Interviewer: How does a binder grip a site that is mostly loop, where aromatic rings and prolines lie among charges of both signs? That is the problem for a nanobody against a putative DNA-binding, helix-turn-helix domain-containing protein from Agrobacterium pusense.

The target sequence is MTKETKIFREWSFAQKRDEWMRRLASVPERDIASGAKLVGFRLTLYMHEWKRRAHPGYDQLGSDCGMGARVVQTHTKALEKAGWIEVRRRRNIGNTYWLRYPWERDPFSEQEYDNGTGVPLVTEP

The starting nanobody is EVQLVESGGGLVQAGESLRLSCAASGSISSIAIMGWYRQPPGKQREGVAAIWSDGRTKYAESVKGRFAISKANAKNTVYLQMNSLRPEDTAVYYCKVITYRGSYWGQGTQVTVSS

Designer: It has to cover nonpolar surface while leaving polar groups with partners or water. Every structure and outcome here is a computational prediction, with no assay behind it. Numbering runs sequentially along each chain and follows no antibody scheme.

Interviewer: Is binding impaired by A50R in CDR2 together with G102S in CDR3?

Designer: Yes, it is predicted to be impaired. Neither the starting design nor this mutant can be placed reliably on the target, so no contacts explain the decline, and neither mutation can be singled out. The starting design remains the current lead.

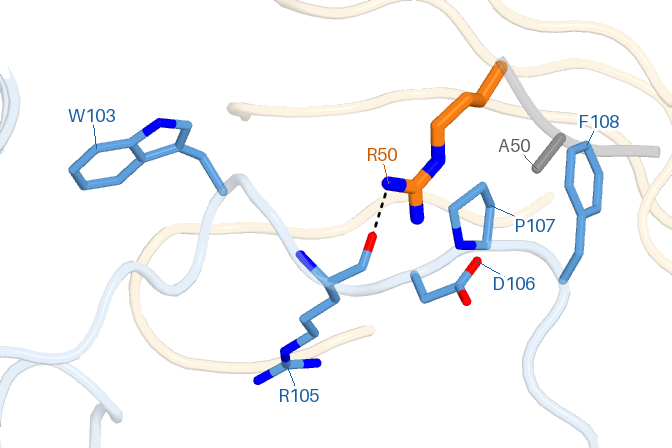
A50R near target Trp103, Arg105, Pro107 and Phe108, with the old side chain gray, the new one orange and target residues blue. Here and below, any dashes link polar atoms that lie close in one sampled model; the discussion ignores those that don't recur across predictions.

Interviewer: Suppose A32V were present in CDR1. Would this become a poorer binder?

Designer: No, a better one, as modelled. With Ala32 the binding position is uncertain, whereas Val32 settles against target Trp103. Its two extra methyl groups plausibly give the indole ring a nonpolar surface to lean on. This mutant becomes the current lead.

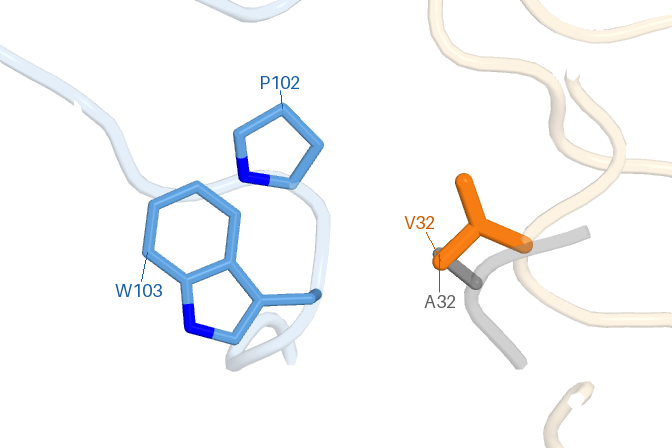
A32V beside target Pro102 and Trp103.

Interviewer: Is V32G likely to make the binder stickier?

Designer: No, it is predicted to be far less sticky. Glycine has no side chain to replace valine against target Trp103, and the complex loses its well-defined arrangement. Taken with alanine, this suggests that the position needs some nonpolar bulk. Val32 stays.

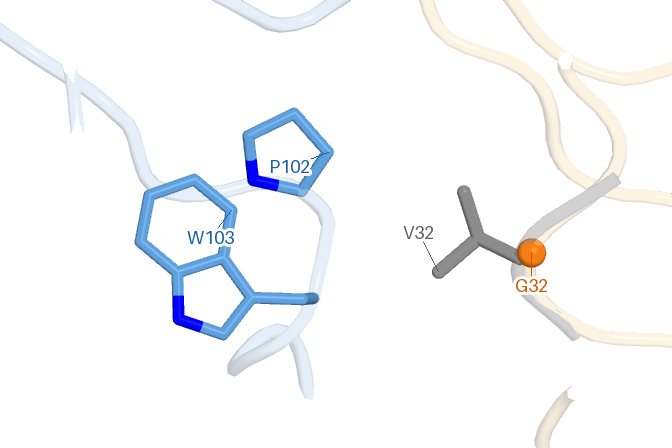
V32G laid onto the earlier design's pose, with target Pro102 and Trp103.

Interviewer: Do K96R and Y100E, both in CDR3, impair binding?

Designer: Yes, severely in the prediction, and both are dropped. Binder Lys96 sits near the like charge of target Arg105, and arginine is still positive. Binder Tyr100 hydrogen-bonds to target Arg23 and nestles against Val27, Trp84 and Pro102. Glutamate probably suits those nonpolar neighbors badly, but the mutant has no dependable placement and the two effects cannot be separated.

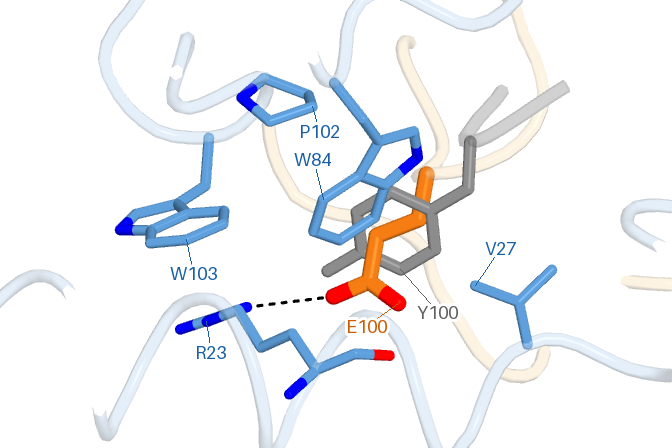
Y100E among target Arg23, Val27, Trp84 and Pro102.

Interviewer: With S103A in CDR3, would the nanobody be a poorer binder?

Designer: No, it is expected to be about as good as before. Binder Ser103 only grazes target Arg105 and Asp114, and alanine makes no lasting contact, so the hydroxyl seems to contribute little. The current lead keeps serine.

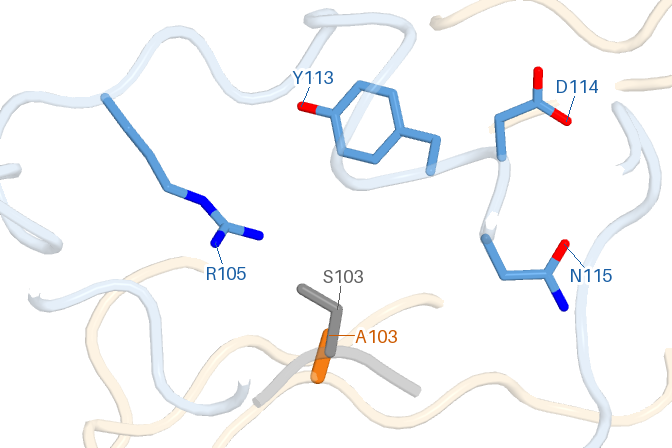
S103A near target Arg105, Tyr113, Asp114 and Asn115.

Interviewer: Is G102S alone likely to make it stickier?

Designer: No, predicted binding is essentially unchanged. Binder Gly102 brushes target Lys81 and Ala82, while serine finds no regular partner. The binder shifts, and its Lys96 is no longer close to target Arg105, but separating those charges brings no net benefit. Glycine stays.

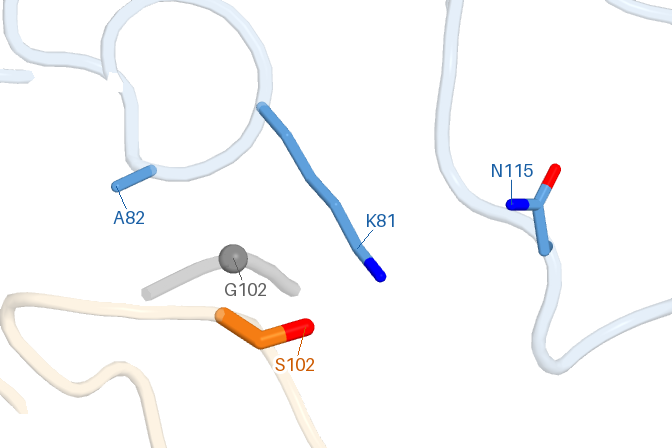
G102S near target Lys81, Ala82 and Asn115.

Interviewer: Is binding impaired by S27Y in CDR1?

Designer: No, it's preserved in the model. Binder Ser27 skims target Arg30 and Asp31. In a shifted pose, tyrosine rests against both, reaches Pro28 and hydrogen-bonds to Asp31. The contacts don't explain why this brings no gain, and the mutation isn't carried forward.

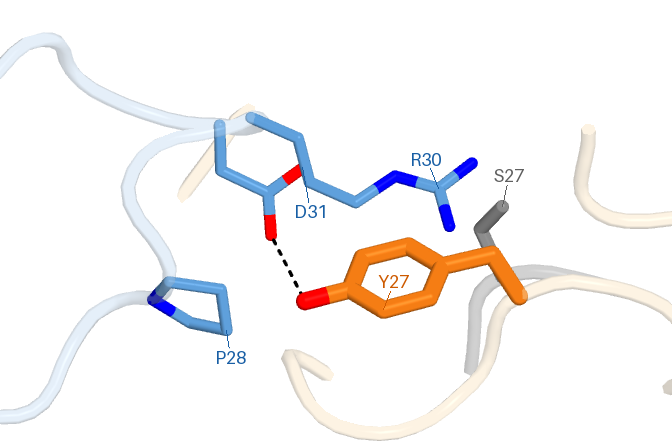
S27Y with target Pro28, Arg30 and Asp31, the old binder laid onto the new pose.

Interviewer: Suppose V32S came with R101P in CDR3. Would that make a poorer binder?

Designer: Yes, a far poorer one by prediction. In the current lead, Val32 meets target Trp103 and Arg101 lies against target Asp31, but the mutant has no trustworthy binding position. Serine gives up nonpolar bulk, and proline restricts the loop's backbone. Either could be responsible, and neither is kept.

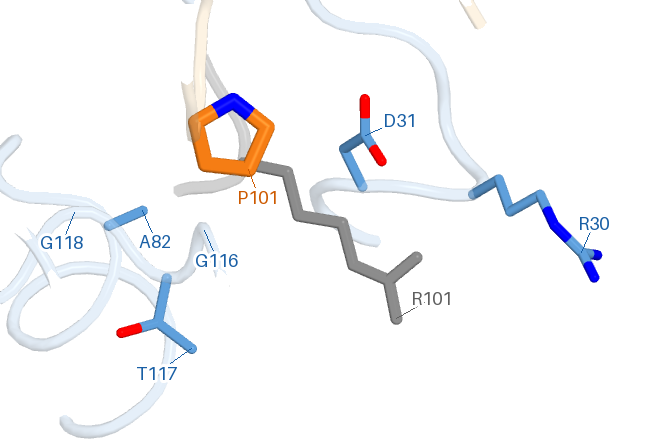
R101P near target Arg30, Asp31 and Ala82.

Interviewer: Is R101A likely to make the binder stickier?

Designer: Yes, it is predicted to be stickier. Alanine lies against target Asp31 as arginine does, though the binder repositions. Arg101 forms no salt bridge with that aspartate, so its long, charged side chain may cost more to confine than it returns. The contacts alone don't settle it. Ala101 joins Val32 in the current lead.

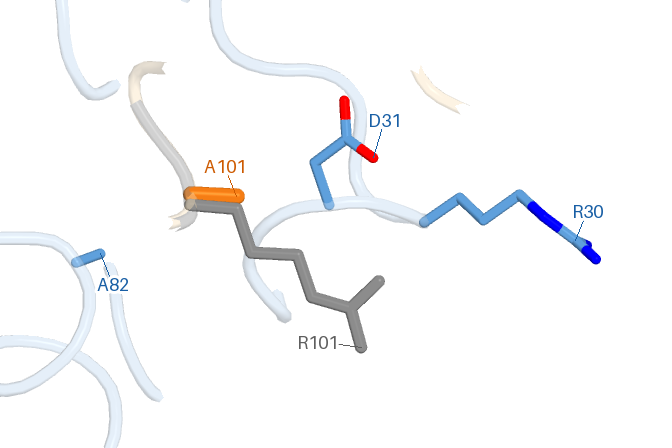
R101A beside target Arg30, Asp31 and Ala82.

Interviewer: Is binding impaired by S30R in CDR1 combined with Y100S?

Designer: Yes, the computed loss is large. Binder Ser30 hydrogen-bonds to target Asp31, whereas arginine merely brushes target Ser26. Serine at binder position 100 keeps the backbone hydrogen bond to target Trp84 but loses all of tyrosine's side-chain contacts. The pose moves and binder Ser29 picks up Asp31, evidently without compensating. The loss can't be divided between the mutations, and both are discarded.

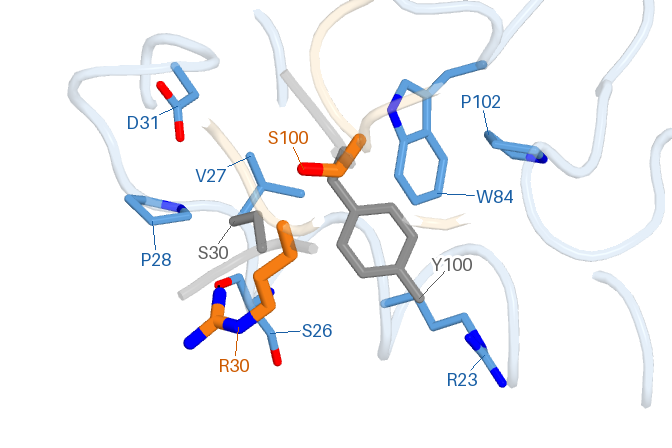
Y100S and S30R with target Arg23, Ser26, Val27, Asp31 and Trp84.

Interviewer: Suppose Y100I were the only change. Would the binder be poorer?

Designer: Yes, much poorer, as modelled. In an altered pose, isoleucine retains contact with target Val27 and the backbone bond to Trp84. It loses the hydrogen bond to Arg23 and the packing against Arg23, Trp84 and Pro102. Being hydrophobic is apparently insufficient without a ring's reach and flat face. Tyr100 stays.

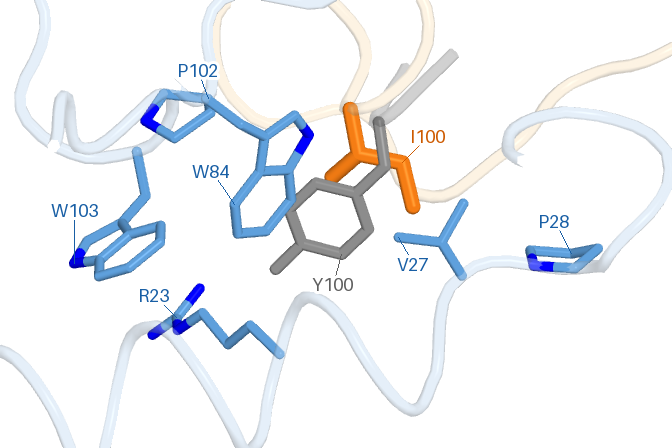
Y100I among target Arg23, Val27, Trp84 and Pro102.

Interviewer: Is Y100F likely to make it stickier?

Designer: No, it is predicted to be less sticky, though the drop is smaller than with isoleucine. Phenylalanine preserves the packing and backbone bond, and even reaches target Trp103. Lacking the hydroxyl, it loses the hydrogen bond to target Arg23, and binder Ser30 also lets go of target Asp31. I infer that the ring does much of the work and the hydroxyl adds to it. The current lead stands.

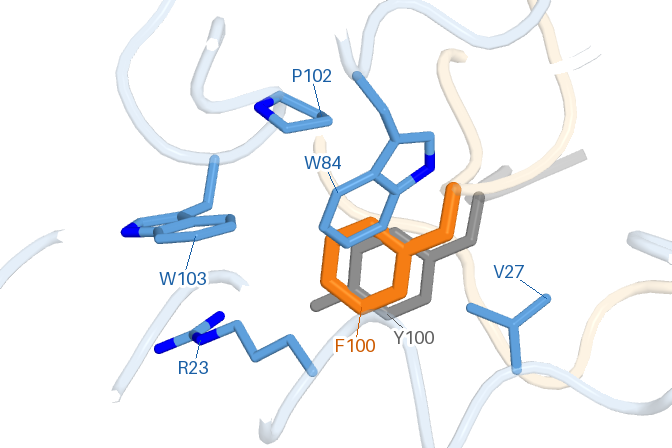
Y100F among target Arg23, Val27, Trp84, Pro102 and Trp103.

Interviewer: Does I98Q in CDR3 impair binding?

Designer: No, predicted binding is preserved. Isoleucine's packing against target Arg105 gives way to a hydrogen bond from glutamine to the backbone of target Pro102, while binder Tyr100 stops leaning on target Arg23. It looks like an even trade, and Ile98 is retained.

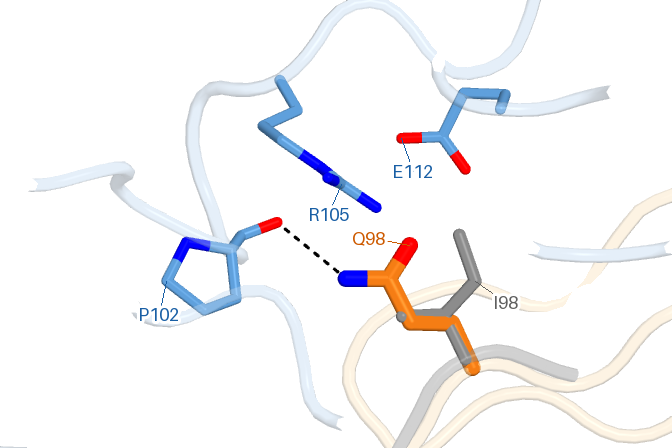
I98Q with target Pro102, Arg105 and Glu112, the old binder laid onto the new pose.

Interviewer: Suppose I28T in CDR1 and W52Y in CDR2 were present. Would this be a poorer binder?

Designer: No, the prediction is a better one, and it becomes the current lead. Binder Trp52 hydrogen-bonds to the target backbone at Trp103 and touches Pro107. Tyrosine instead bonds to the backbone at Arg105 and rests on Glu104. Binder Val32 gains contact with target Pro102, and binder Ile33 with target Arg105, although binder Ser30 loses its bond to target Asp31. The smaller ring may let the target loop sit closer. Neither isoleucine nor threonine at binder position 28 consistently touches the target, but an indirect effect is possible, so the credit belongs to the pair.

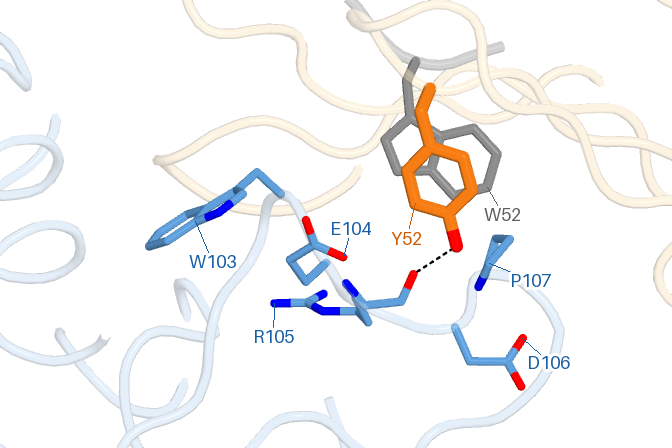
W52Y along the target loop from Trp103 to Pro107.

Interviewer: Is R56L in CDR2 likely to make the binder stickier?

Designer: No, it is expected to be less sticky. Binder Arg56 forms a salt bridge with target Glu104, and leucine offers no stable contact in exchange. Unlike the arginine formerly at position 101, this one pairs its charge, which is probably why it matters. Arg56 stays.

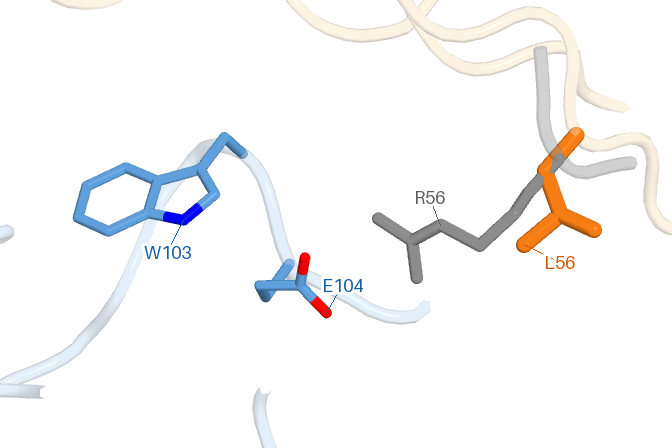
R56L near target Trp103 and Glu104.

Interviewer: Is binding impaired by Y100I now that the current lead carries Thr28 and Tyr52?

Designer: Yes, the predicted impairment is again large. Isoleucine contacts target Val27 and Trp84 and keeps the backbone bond, but misses Arg23 and Pro102. Binder Val32 loses target Pro102 as well. The preference for tyrosine holds in both backgrounds, and it remains.

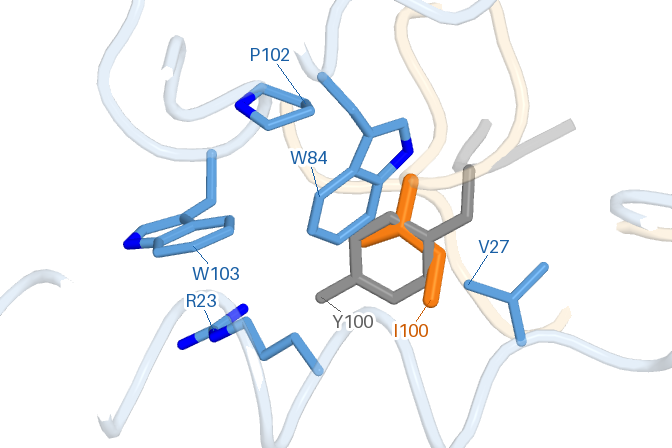
Y100I with target Arg23, Val27, Trp84, Pro102 and Trp103.

Interviewer: Would I33Y in CDR1 make this a poorer binder?

Designer: Yes, far poorer in the model. Binder Ile33 fits against target Arg105 and Pro107, and tyrosine keeps only Pro107. Binder Tyr52 gains that proline too, but Arg56 loses its salt bridge, Val32 its contact with target Pro102, and Tyr100 its packing against target Arg23. Such scattered losses suggest that the ring disturbs the surrounding fit. Ile33 stays.

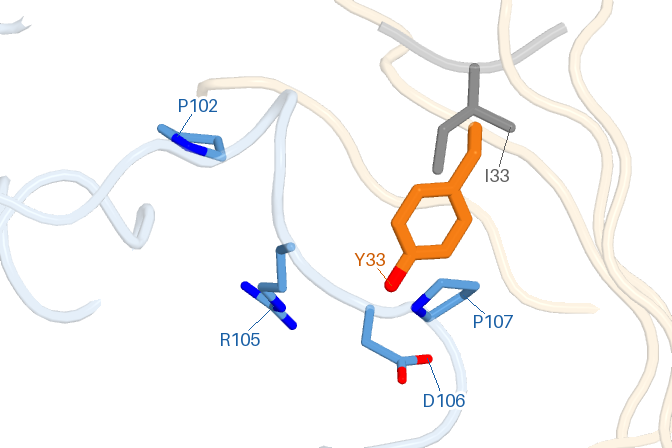
I33Y beside target Pro102, Arg105, Asp106 and Pro107.

Interviewer: Is I33F likely to make it stickier?

Designer: No, it is computed to be far less sticky. Phenylalanine also keeps target Pro107 and loses Arg105. Binder Tyr52 again gains the proline, while binder Ala50 parts from target Phe108. Since both rings fare badly, their size or shape is a likelier cause than tyrosine's hydroxyl. The current lead is unchanged.

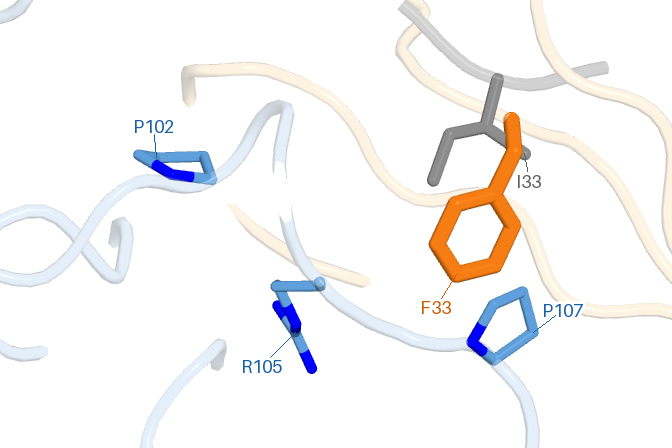
I33F beside target Pro102, Arg105 and Pro107.

Interviewer: Is binding impaired by A50Y in CDR2?

Designer: Yes, modelled binding is impaired. Both alanine and tyrosine contact target Pro107 and Phe108. However, the binder's framework residue Tyr37 loses its hydrogen bond to the Pro107 backbone and its packing with Phe108, perhaps crowded out by the new ring. Binder Ala60 now touches target Phe108, and binder Ser103 hydrogen-bonds to target Arg105, but these seem not to repay the loss. Ala50 stays.

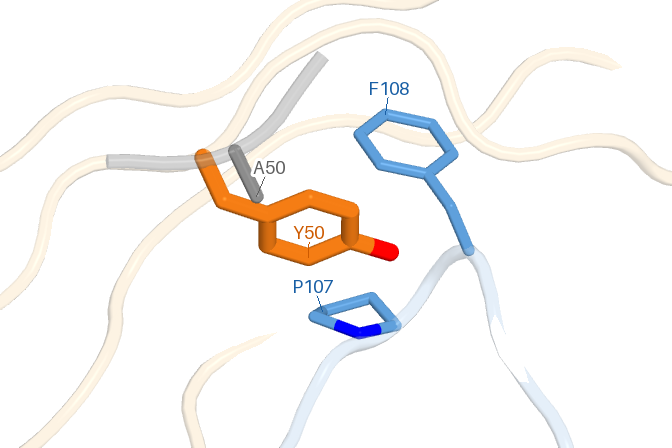
A50Y beside target Pro107 and Phe108.

Interviewer: Which design comes out best overall?

Designer: The one carrying I28T, A32V, W52Y and R101A. It is predicted to bind far better than the starting nanobody, with a confidently modelled interface.

Its sequence is EVQLVESGGGLVQAGESLRLSCAASGSTSSIVIMGWYRQPPGKQREGVAAIYSDGRTKYAESVKGRFAISKANAKNTVYLQMNSLRPEDTAVYYCKVITYAGSYWGQGTQVTVSS

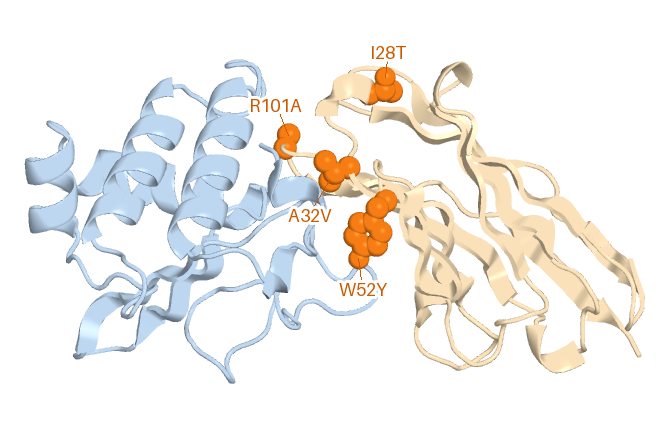
The whole final complex, with the target pale blue, the binder pale orange and side chains that differ from the start as orange spheres.

Interviewer: So what does this target want from a binder?

Designer: The predictions favor tyrosine at binder position 100, with its ring against target Val27, Trp84 and Pro102 and its hydroxyl available to Arg23. They favor branched aliphatic side chains in CDR1: Val32 for target Pro102 and Trp103, and Ile33 for target Arg105 and Pro107. Alanine is preferred to arginine at binder position 101, and a small residue at 50 appears to leave room for Tyr37.

Along the target's loop, the favored design pairs charges, binder Arg56 with Glu104 and binder Lys58 with Asp106, while its Tyr37 and Tyr52 hydrogen-bond to the target backbone. Of those four binder residues, only Arg56 has its contribution isolated by a mutant.

The predictions argue against shrinking position 32, putting phenylalanine or tyrosine at 33, crowding 50, removing the charge at 56, or giving up the ring or hydroxyl at 100. Binder positions 27, 98, 102 and 103 tolerate the mutations tried without benefiting, so an added contact is no guarantee of stronger predicted binding.